# Substitutions in a nanobody against a Tessaracoccus Aha1-like protein

The target was the Activator of Hsp90 ATPase homologue 1/2-like C-terminal domain-containing protein from Tessaracoccus, possibly represented by a single domain.

Target sequence: MQTADPAADLTNLEVSLAVHKPLADVWSALMTPPGNEALLGTGGRLGSKGDDWRATDGSYGVTRSFHPMEQIRFSWHADGEAPRTVVDLRLSDQDGHTRLDLAQDRLPVDADLDALSSHWEDALTRLADLA

Starting nanobody (VHH): QVQLVESGGGLVQAGGSLRLSCAASGSIDSIKGMGWYRQAPGKERELVAAITSDGSTEYADSVKGRFTISRDNAKNTVYLQMNSLKPEDTAVYYCNFGISRRSGPFSYTQNYWGKGTPVTVSS

Predicted structure:
Amino acid sequence: MQTADPAADLTNLEVSLAVHKPLADVWSALMTPPGNEALLGTGGRLGSKGDDWRATDGSYGVTRSFHPMEQIRFSWHADGEAPRTVVDLRLSDQDGHTRLDLAQDRLPVDADLDALSSHWEDALTRLADLA
Amino acid sequence: QVQLVESGGGLVQAGGSLRLSCAASGSIDSIKGMGWYRQAPGKERELVAAITSDGSTEYADSVKGRFTISRDNAKNTVYLQMNSLKPEDTAVYYCNFGISRRSGPFSYTQNYWGKGTPVTVSS
């Protein structure tokens, strides 16, 4: 079924967090199984580029790219019926600490942006606490 | 959640004028920017006009000198004054608000769209 132009029918959000820990420590934590689960949910594993993953809450996706200490990009579905979205997590150094910038694109224009922002806030908090 | 409501669209003869309004309701901390986009049948959505929080404006070349974007920050409302309308301006017009929030150590940016208001310019 043809939907309207993706730009016309889609929206986005961004959630940012300053973490008072070195970038290398945050990246190292993220790359552990507990760090993967902090980001993706219990059972989530980034694996290699192109690998699919599924968390116990029903969310799932495919890992699209890794750039060590810089970026992780993956597709994300909230559940088996949800449309595909794209998540881009960027890490950068801010005076010896870490800035996390998470952008989610391809959201339906009727998505609950507050609920999704809160979802990623919780994920980034769990990651920051591990590091 | 923020909801955007457009109004002011309709049918008008070429050379005429319309004024579109878009009001945002809901919990709004700060507005990063507001804009109007349009989508004609069979075409991609395009920017018509945008205004940032500092008052800077941007217009598509095809509407410069004919359209004016303005805002009322107290009402969280953006306007588009459309003068000297042409049949080529026929489209569904959408408003767009970028909302910024801070909550503890977090910063959020959320992009909202209205449902659109159709404008038809007859020759």

The site comprised a target strand, L10 to A18, a helix running from L113 through T125, and neighbouring loops. The nanobody's CDR3 paired with the strand through backbone hydrogen bonds from S107, T109 and N111, while F106, Y108, Q110 and Y112 reached the helix.

All structures and binding effects described here were computed rather than measured, however plausible they seem. Numbering is sequential along each chain, with no antibody scheme, and residues belong to the nanobody unless marked as the target's. Each variant was built on and compared with the incumbent, the best design so far.

## Y108H, T109P and N111S

Together, these CDR3 substitutions were predicted to be strongly deleterious. Y108 had hydrogen-bonded to target E121, and T109 and N111 had paired with the target strand, but the variant could not be placed reliably. Proline lacks an amide hydrogen and may have broken the pairing, though it was not tested alone.

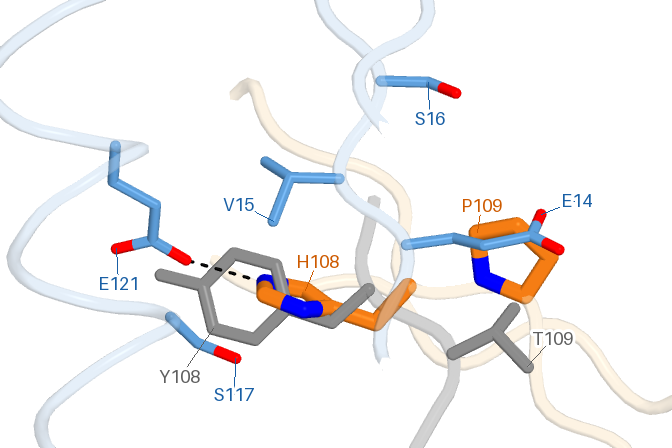
Y108H and T109P near target E14, V15 and E121, with old side chains gray, new ones orange and target residues blue. In every panel, a dashed line is a polar contact in that particular model; the text goes by what most predictions agree on, which may be fewer bonds.

## R101G, T109I, Q110S and N111D

This CDR3 set was expected to hurt badly, and no dependable binding mode emerged. Q110 had hydrogen-bonded to target L113, D114 and S117, which serine may have been too short to reach. N111D, beside target N12, also brought negative charge toward an acidic site.

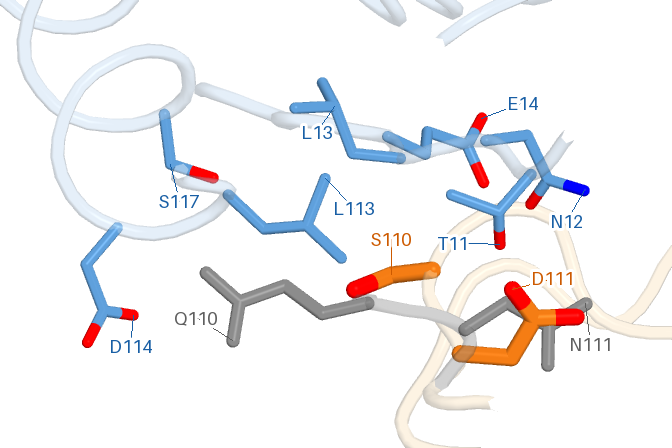
Q110S and N111D overlaid on the earlier pose, near target N12, L113, D114 and S117.

## Q110A

On its own, Q110A in CDR3 was predicted to be deleterious. Alanine rested against target L13 but gave up glutamine's hydrogen bonds to the helix and its packing on target L113. The nanobody shifted, and framework Q1 lost its contacts with target A111 and D112. Position 110 apparently needed enough length to reach the helix.

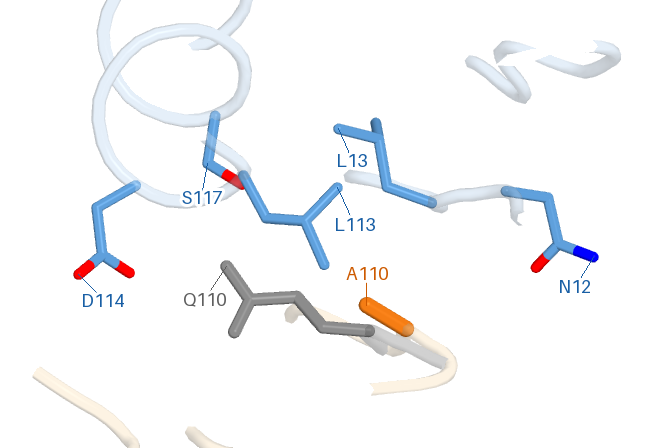
Q110A among target L13, L113, D114 and S117.

## S107L, N111S and Y112P

The prediction for these CDR3 changes was strongly deleterious. S107 and N111 had paired with target S16 and N12, and Y112 had lain against target L113. The new complex was too uncertain to interpret, although proline could have distorted the end of the paired segment.

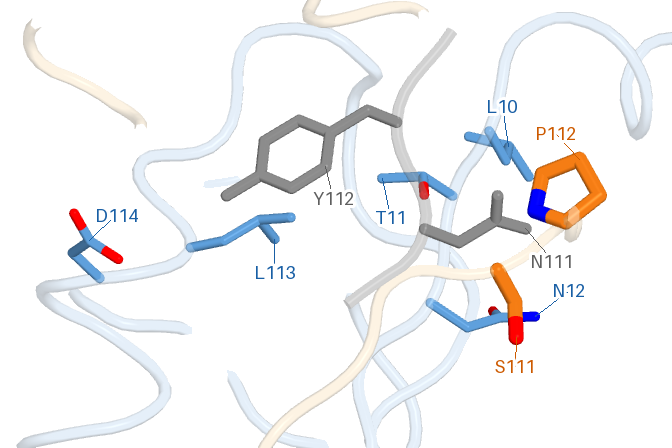
N111S and Y112P beside target T11, N12 and L113.

## G98L, P105D, Y108R and T109V

These four CDR3 substitutions were predicted to be beneficial, and the variant replaced the starting design as the incumbent. Where tyrosine had touched target V15 and hydrogen-bonded to target E121, R108 formed salt bridges with target D114 and E121 and a hydrogen bond to target S118. A long cation suited this acidic helix face and probably contributed, although it was not isolated.

V109 kept the backbone pairing with target E14, D105 only grazed the strand, and L98 made no stable contact. Elsewhere, R45 gained a salt bridge to target D9, and S103 a hydrogen bond to target E121.

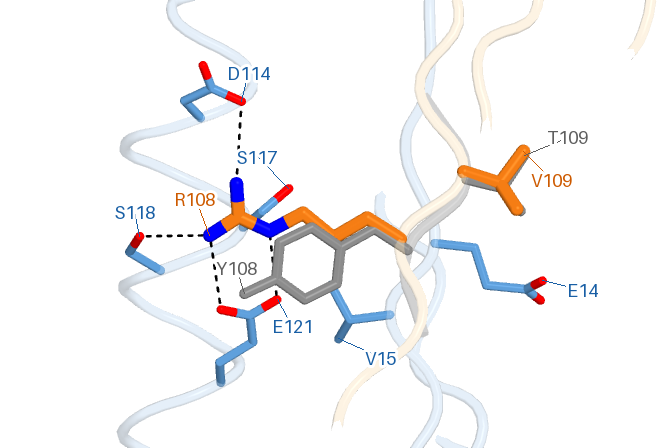
Y108R and T109V with target E14, D114, S118 and E121.

## F106L

F106L in CDR3 was expected to help and was carried forward. Leucine kept the packing against target L17 and E121 but no longer reached target L124. Neighbouring D105 gained backbone pairing with target A18 and a hydrogen bond to target H20, while R101 and S103 lost polar contacts with the helix. The smaller side chain may have let the loop settle farther along the strand.

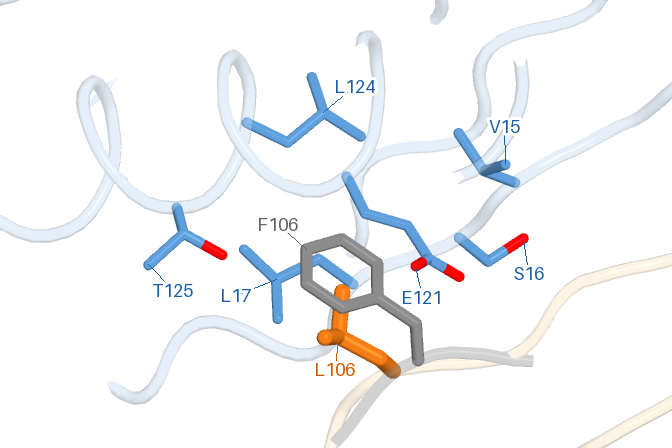
F106L near target L17, E121 and L124.

## A50D, L98E, S107V and Y112K

This combination was predicted to be highly deleterious. A50 in CDR2 and L98 in CDR3 had lain by the target's N-terminus, and their acidic replacements found no steady partner. V107 and K112 kept their predecessors' contacts, but the nanobody moved and N111 lost its backbone pairing with target N12. The added carboxylates may have been unwelcome near an acidic target.

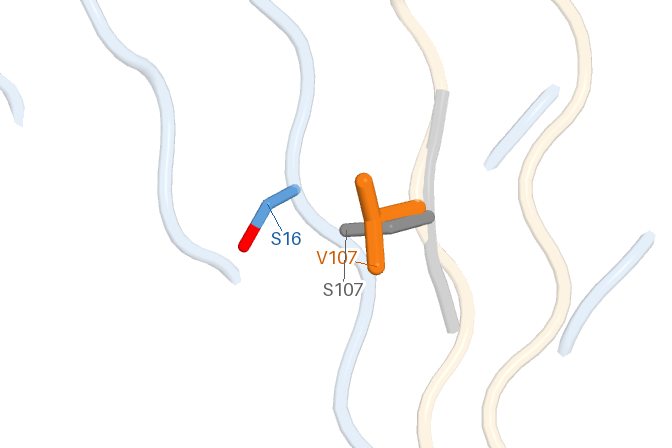
S107V opposite target S16.

## R108W

By itself, R108W was expected to hurt severely. No credible complex was obtained. Tryptophan could not reproduce arginine's salt bridges to target D114 and E121, but uncharged tyrosine had been accommodated here in the starting design, so the indole's bulk may have mattered alongside the lost charge.

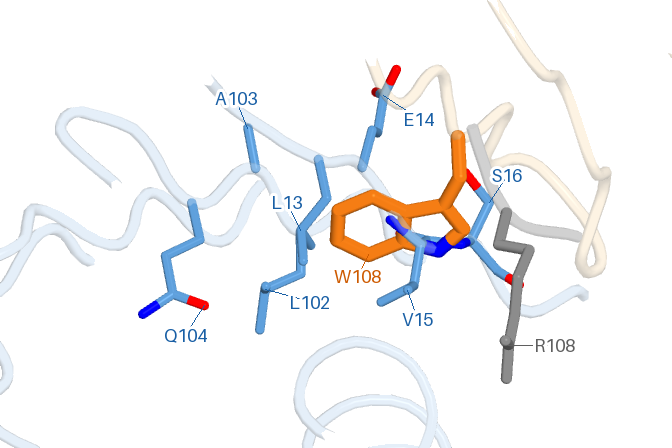
R108W superimposed on the earlier pose, near target E14, V15 and S16.

## T52I, D105S and Y112F

These substitutions were predicted to be deleterious. S105 kept the backbone bond to target A18 but lost aspartate's contacts with target H20, a possible cause. F112 packed against target L113 as tyrosine had, and position 52 in CDR2 went from a marginal contact to no steady one.

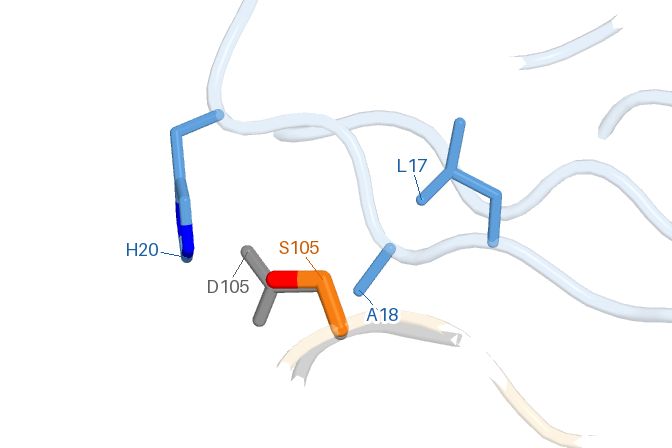
D105S beside target L17, A18 and H20.

## L98S, D105L, L106R and V109T

This CDR3 variant was expected to hurt binding. R106 gained salt bridges to target E121 and D122 and a hydrogen bond to target T125, but left target L17. L105 lost the hydrogen bond to target H20, T109 stayed paired, and S98 had no stable partner. The new salt bridges seemingly did not make up for the losses.

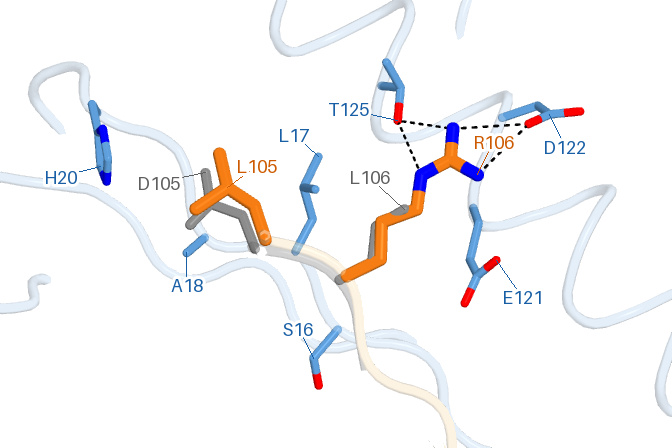
L106R and D105L with target L17, H20, E121, D122 and T125.

## G35S, L106I, R108Y and Y112L

A strongly deleterious effect was predicted for this set, and its placement on the target was uncertain. G35 in CDR1 had scarcely met the target, whereas the other three positions all faced the helix. Removing the salt bridges of R108 while reshaping nearby packing residues was a plausible cause.

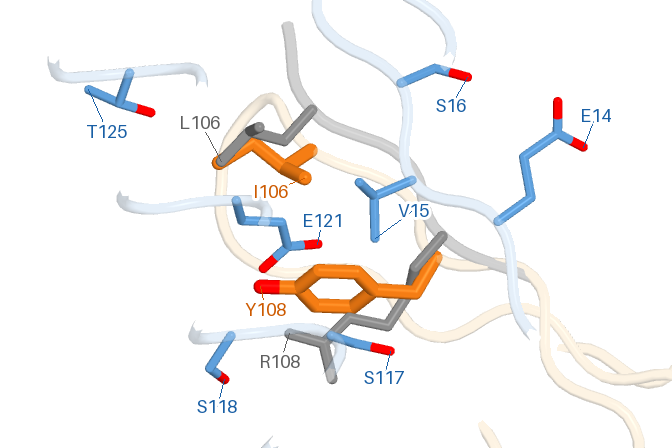
R108Y and L106I laid over the earlier pose, near target V15, S117 and E121.

## L106F, V109I and Q110S

These CDR3 substitutions were expected to hurt greatly. No trustworthy pose showed why. Phenylalanine had already proved less favorable than leucine at 106, and serine, like alanine, shortened the reach of 110 toward target L113. Position 109 had bonded through its backbone, which isoleucine could in principle still do.

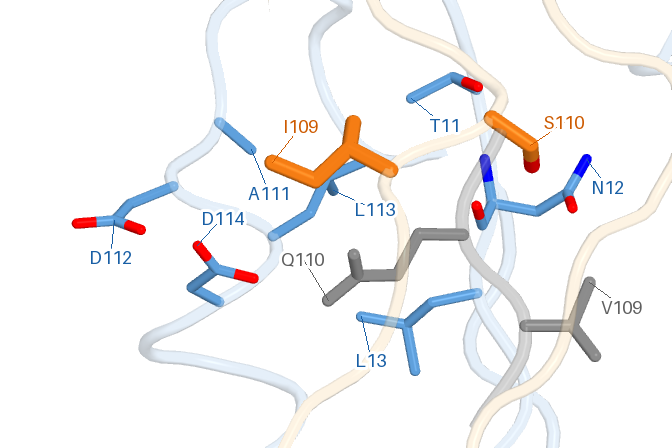
Q110S and V109I placed on the earlier pose, near target L13, L113 and D114.

## N96R, R108N and Y112K

The three CDR3 changes were predicted to be deleterious. N108 hydrogen-bonded to target E121 and packed against target V15 and S117, but arginine's salt bridges were gone. K112 and R101 formed salt bridges to target D114, Q1 lost its hydrogen bonds there, and R96 found no steady partner. Positive charge elsewhere apparently did not replace R108.

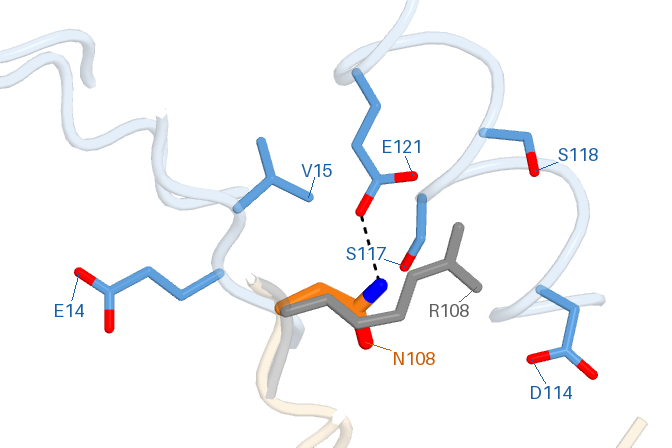
R108N facing target V15, D114, S117 and E121.

## G33Y, T52K and Q110M

This set was predicted to be beneficial, and all three substitutions entered the incumbent. In CDR3, M110 exchanged glutamine's hydrogen bonds for packing against target L113 and D114. Y33 in CDR1 packed against target T3, while K52 in CDR2 made no lasting contact. Q1 and R108 gained hydrogen bonds to the backbone of target A111 and D114, respectively.

Credit could not be assigned to one substitution, but comparison with Q110A suggested that length and packing at 110 mattered more than polarity.

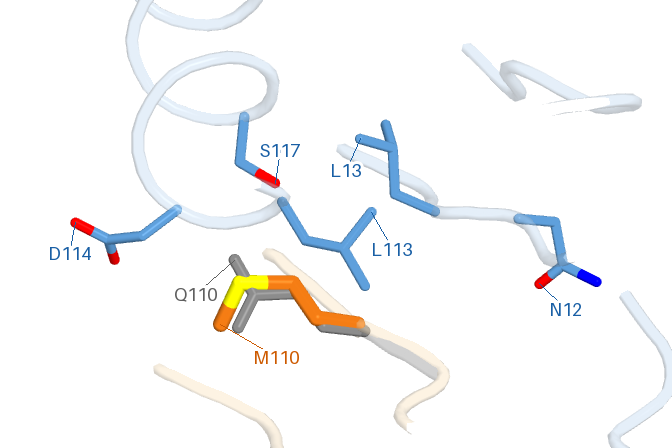
Q110M among target L13, L113, D114 and S117.

## N96R, D105W, V109K and Y112I

Against the new incumbent, these CDR3 substitutions were expected to hurt. W105 and K109 preserved the backbone pairing, W105 packed against target H20, I112 still met target L113, and R96 had no stable contact. However, the pose moved, bringing framework W113 against target D9 and L10 while Q1 lost hydrogen bonds and Y37 left target A4. The contacts did not reveal which substitution was responsible.

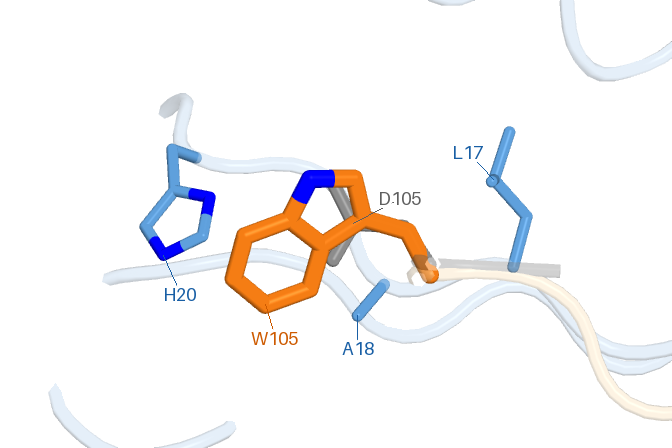
D105W near target L17, A18 and H20.

## L106F, R108Y and N111D

Restoring two starting aromatics together with N111D was predicted to be strongly deleterious. Both rings regained contact with target V15, but the salt bridges at 108 disappeared. D111 hydrogen-bonded to target T11 without pairing with target N12, and the nanobody shifted. The hold on both helix and strand thus appeared to suffer.

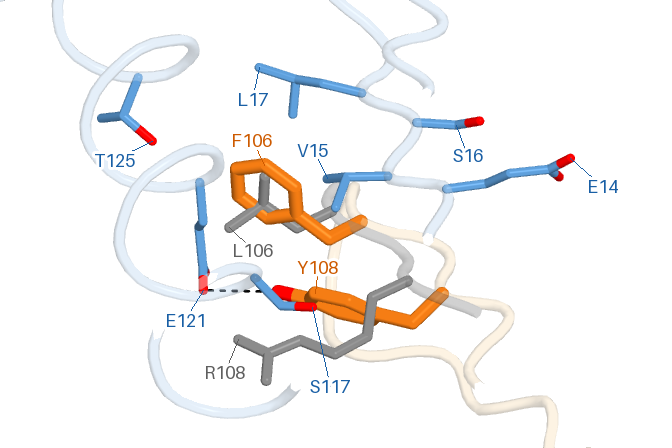
R108Y and L106F with target V15, L17, S117 and E121.

## Y33Q, R101G, L106F and N111D

This variant was expected to hurt binding substantially, and it gave no reliable structure. It removed the ring that had packed against target T3 and the arginine that, in this incumbent, formed a salt bridge from 101 to target D114. It also repeated the unfavorable L106F and put a carboxylate at 111, so several causes were possible.

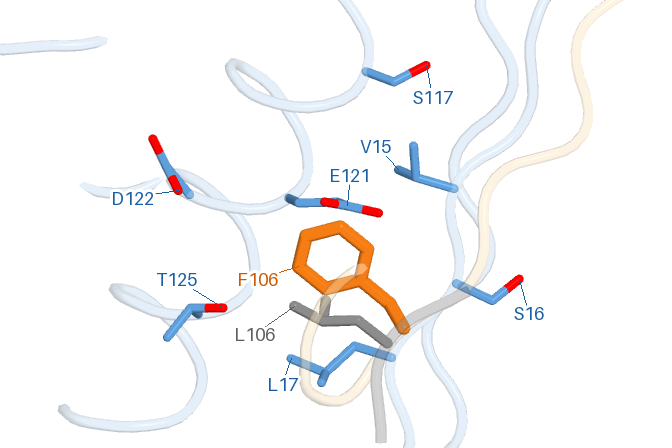
L106F mapped onto the earlier pose, near target V15, L17 and E121.

## The final design and what the target favored

The best design carried G33Y, T52K, G98L, P105D, F106L, Y108R, T109V and Q110M. It was predicted to bind far better than the starting nanobody, with a confidently modelled interface.

Final nanobody: QVQLVESGGGLVQAGGSLRLSCAASGSIDSIKYMGWYRQAPGKERELVAAIKSDGSTEYADSVKGRFTISRDNAKNTVYLQMNSLKPEDTAVYYCNFLISRRSGDLSRVMNYWGKGTPVTVSS

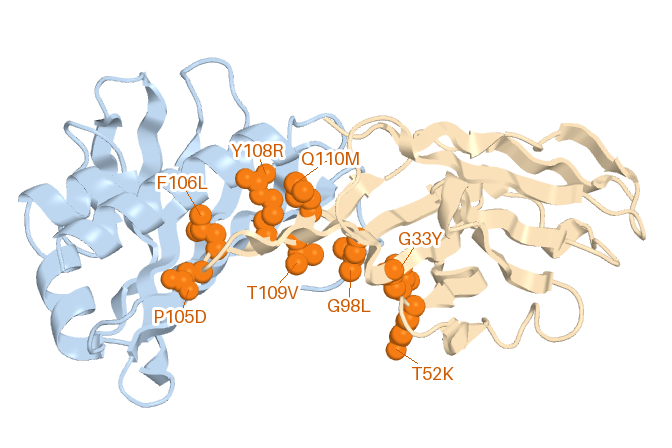
The final complex, with the target pale blue, the nanobody pale orange and side chains that differ from the start as orange spheres.

The predictions favored a CDR3 whose backbone at 105, 107, 109 and 111 paired with target A18, S16, E14 and N12. The best design held aspartate, serine, valine and asparagine there, though the pairing itself survived several side chains at 105 and 109.

The intervening side chains engaged the helix. The preferred set was leucine at 106, against target L17 and E121; arginine at 108, between target D114 and E121; a long residue such as methionine at 110; and tyrosine at 112, on target L113. Q1, Y33 and R101 added peripheral contacts.

Single substitutions argued against phenylalanine at 106, tryptophan at 108 and alanine at 110. Combined substitutions argued, less directly, against proline at 109 or 112, serine at 110, serine or aspartate at 111, and acidic residues at 50 and 98. No variant that gave up R108 was predicted to improve, even when it gained salt bridges elsewhere.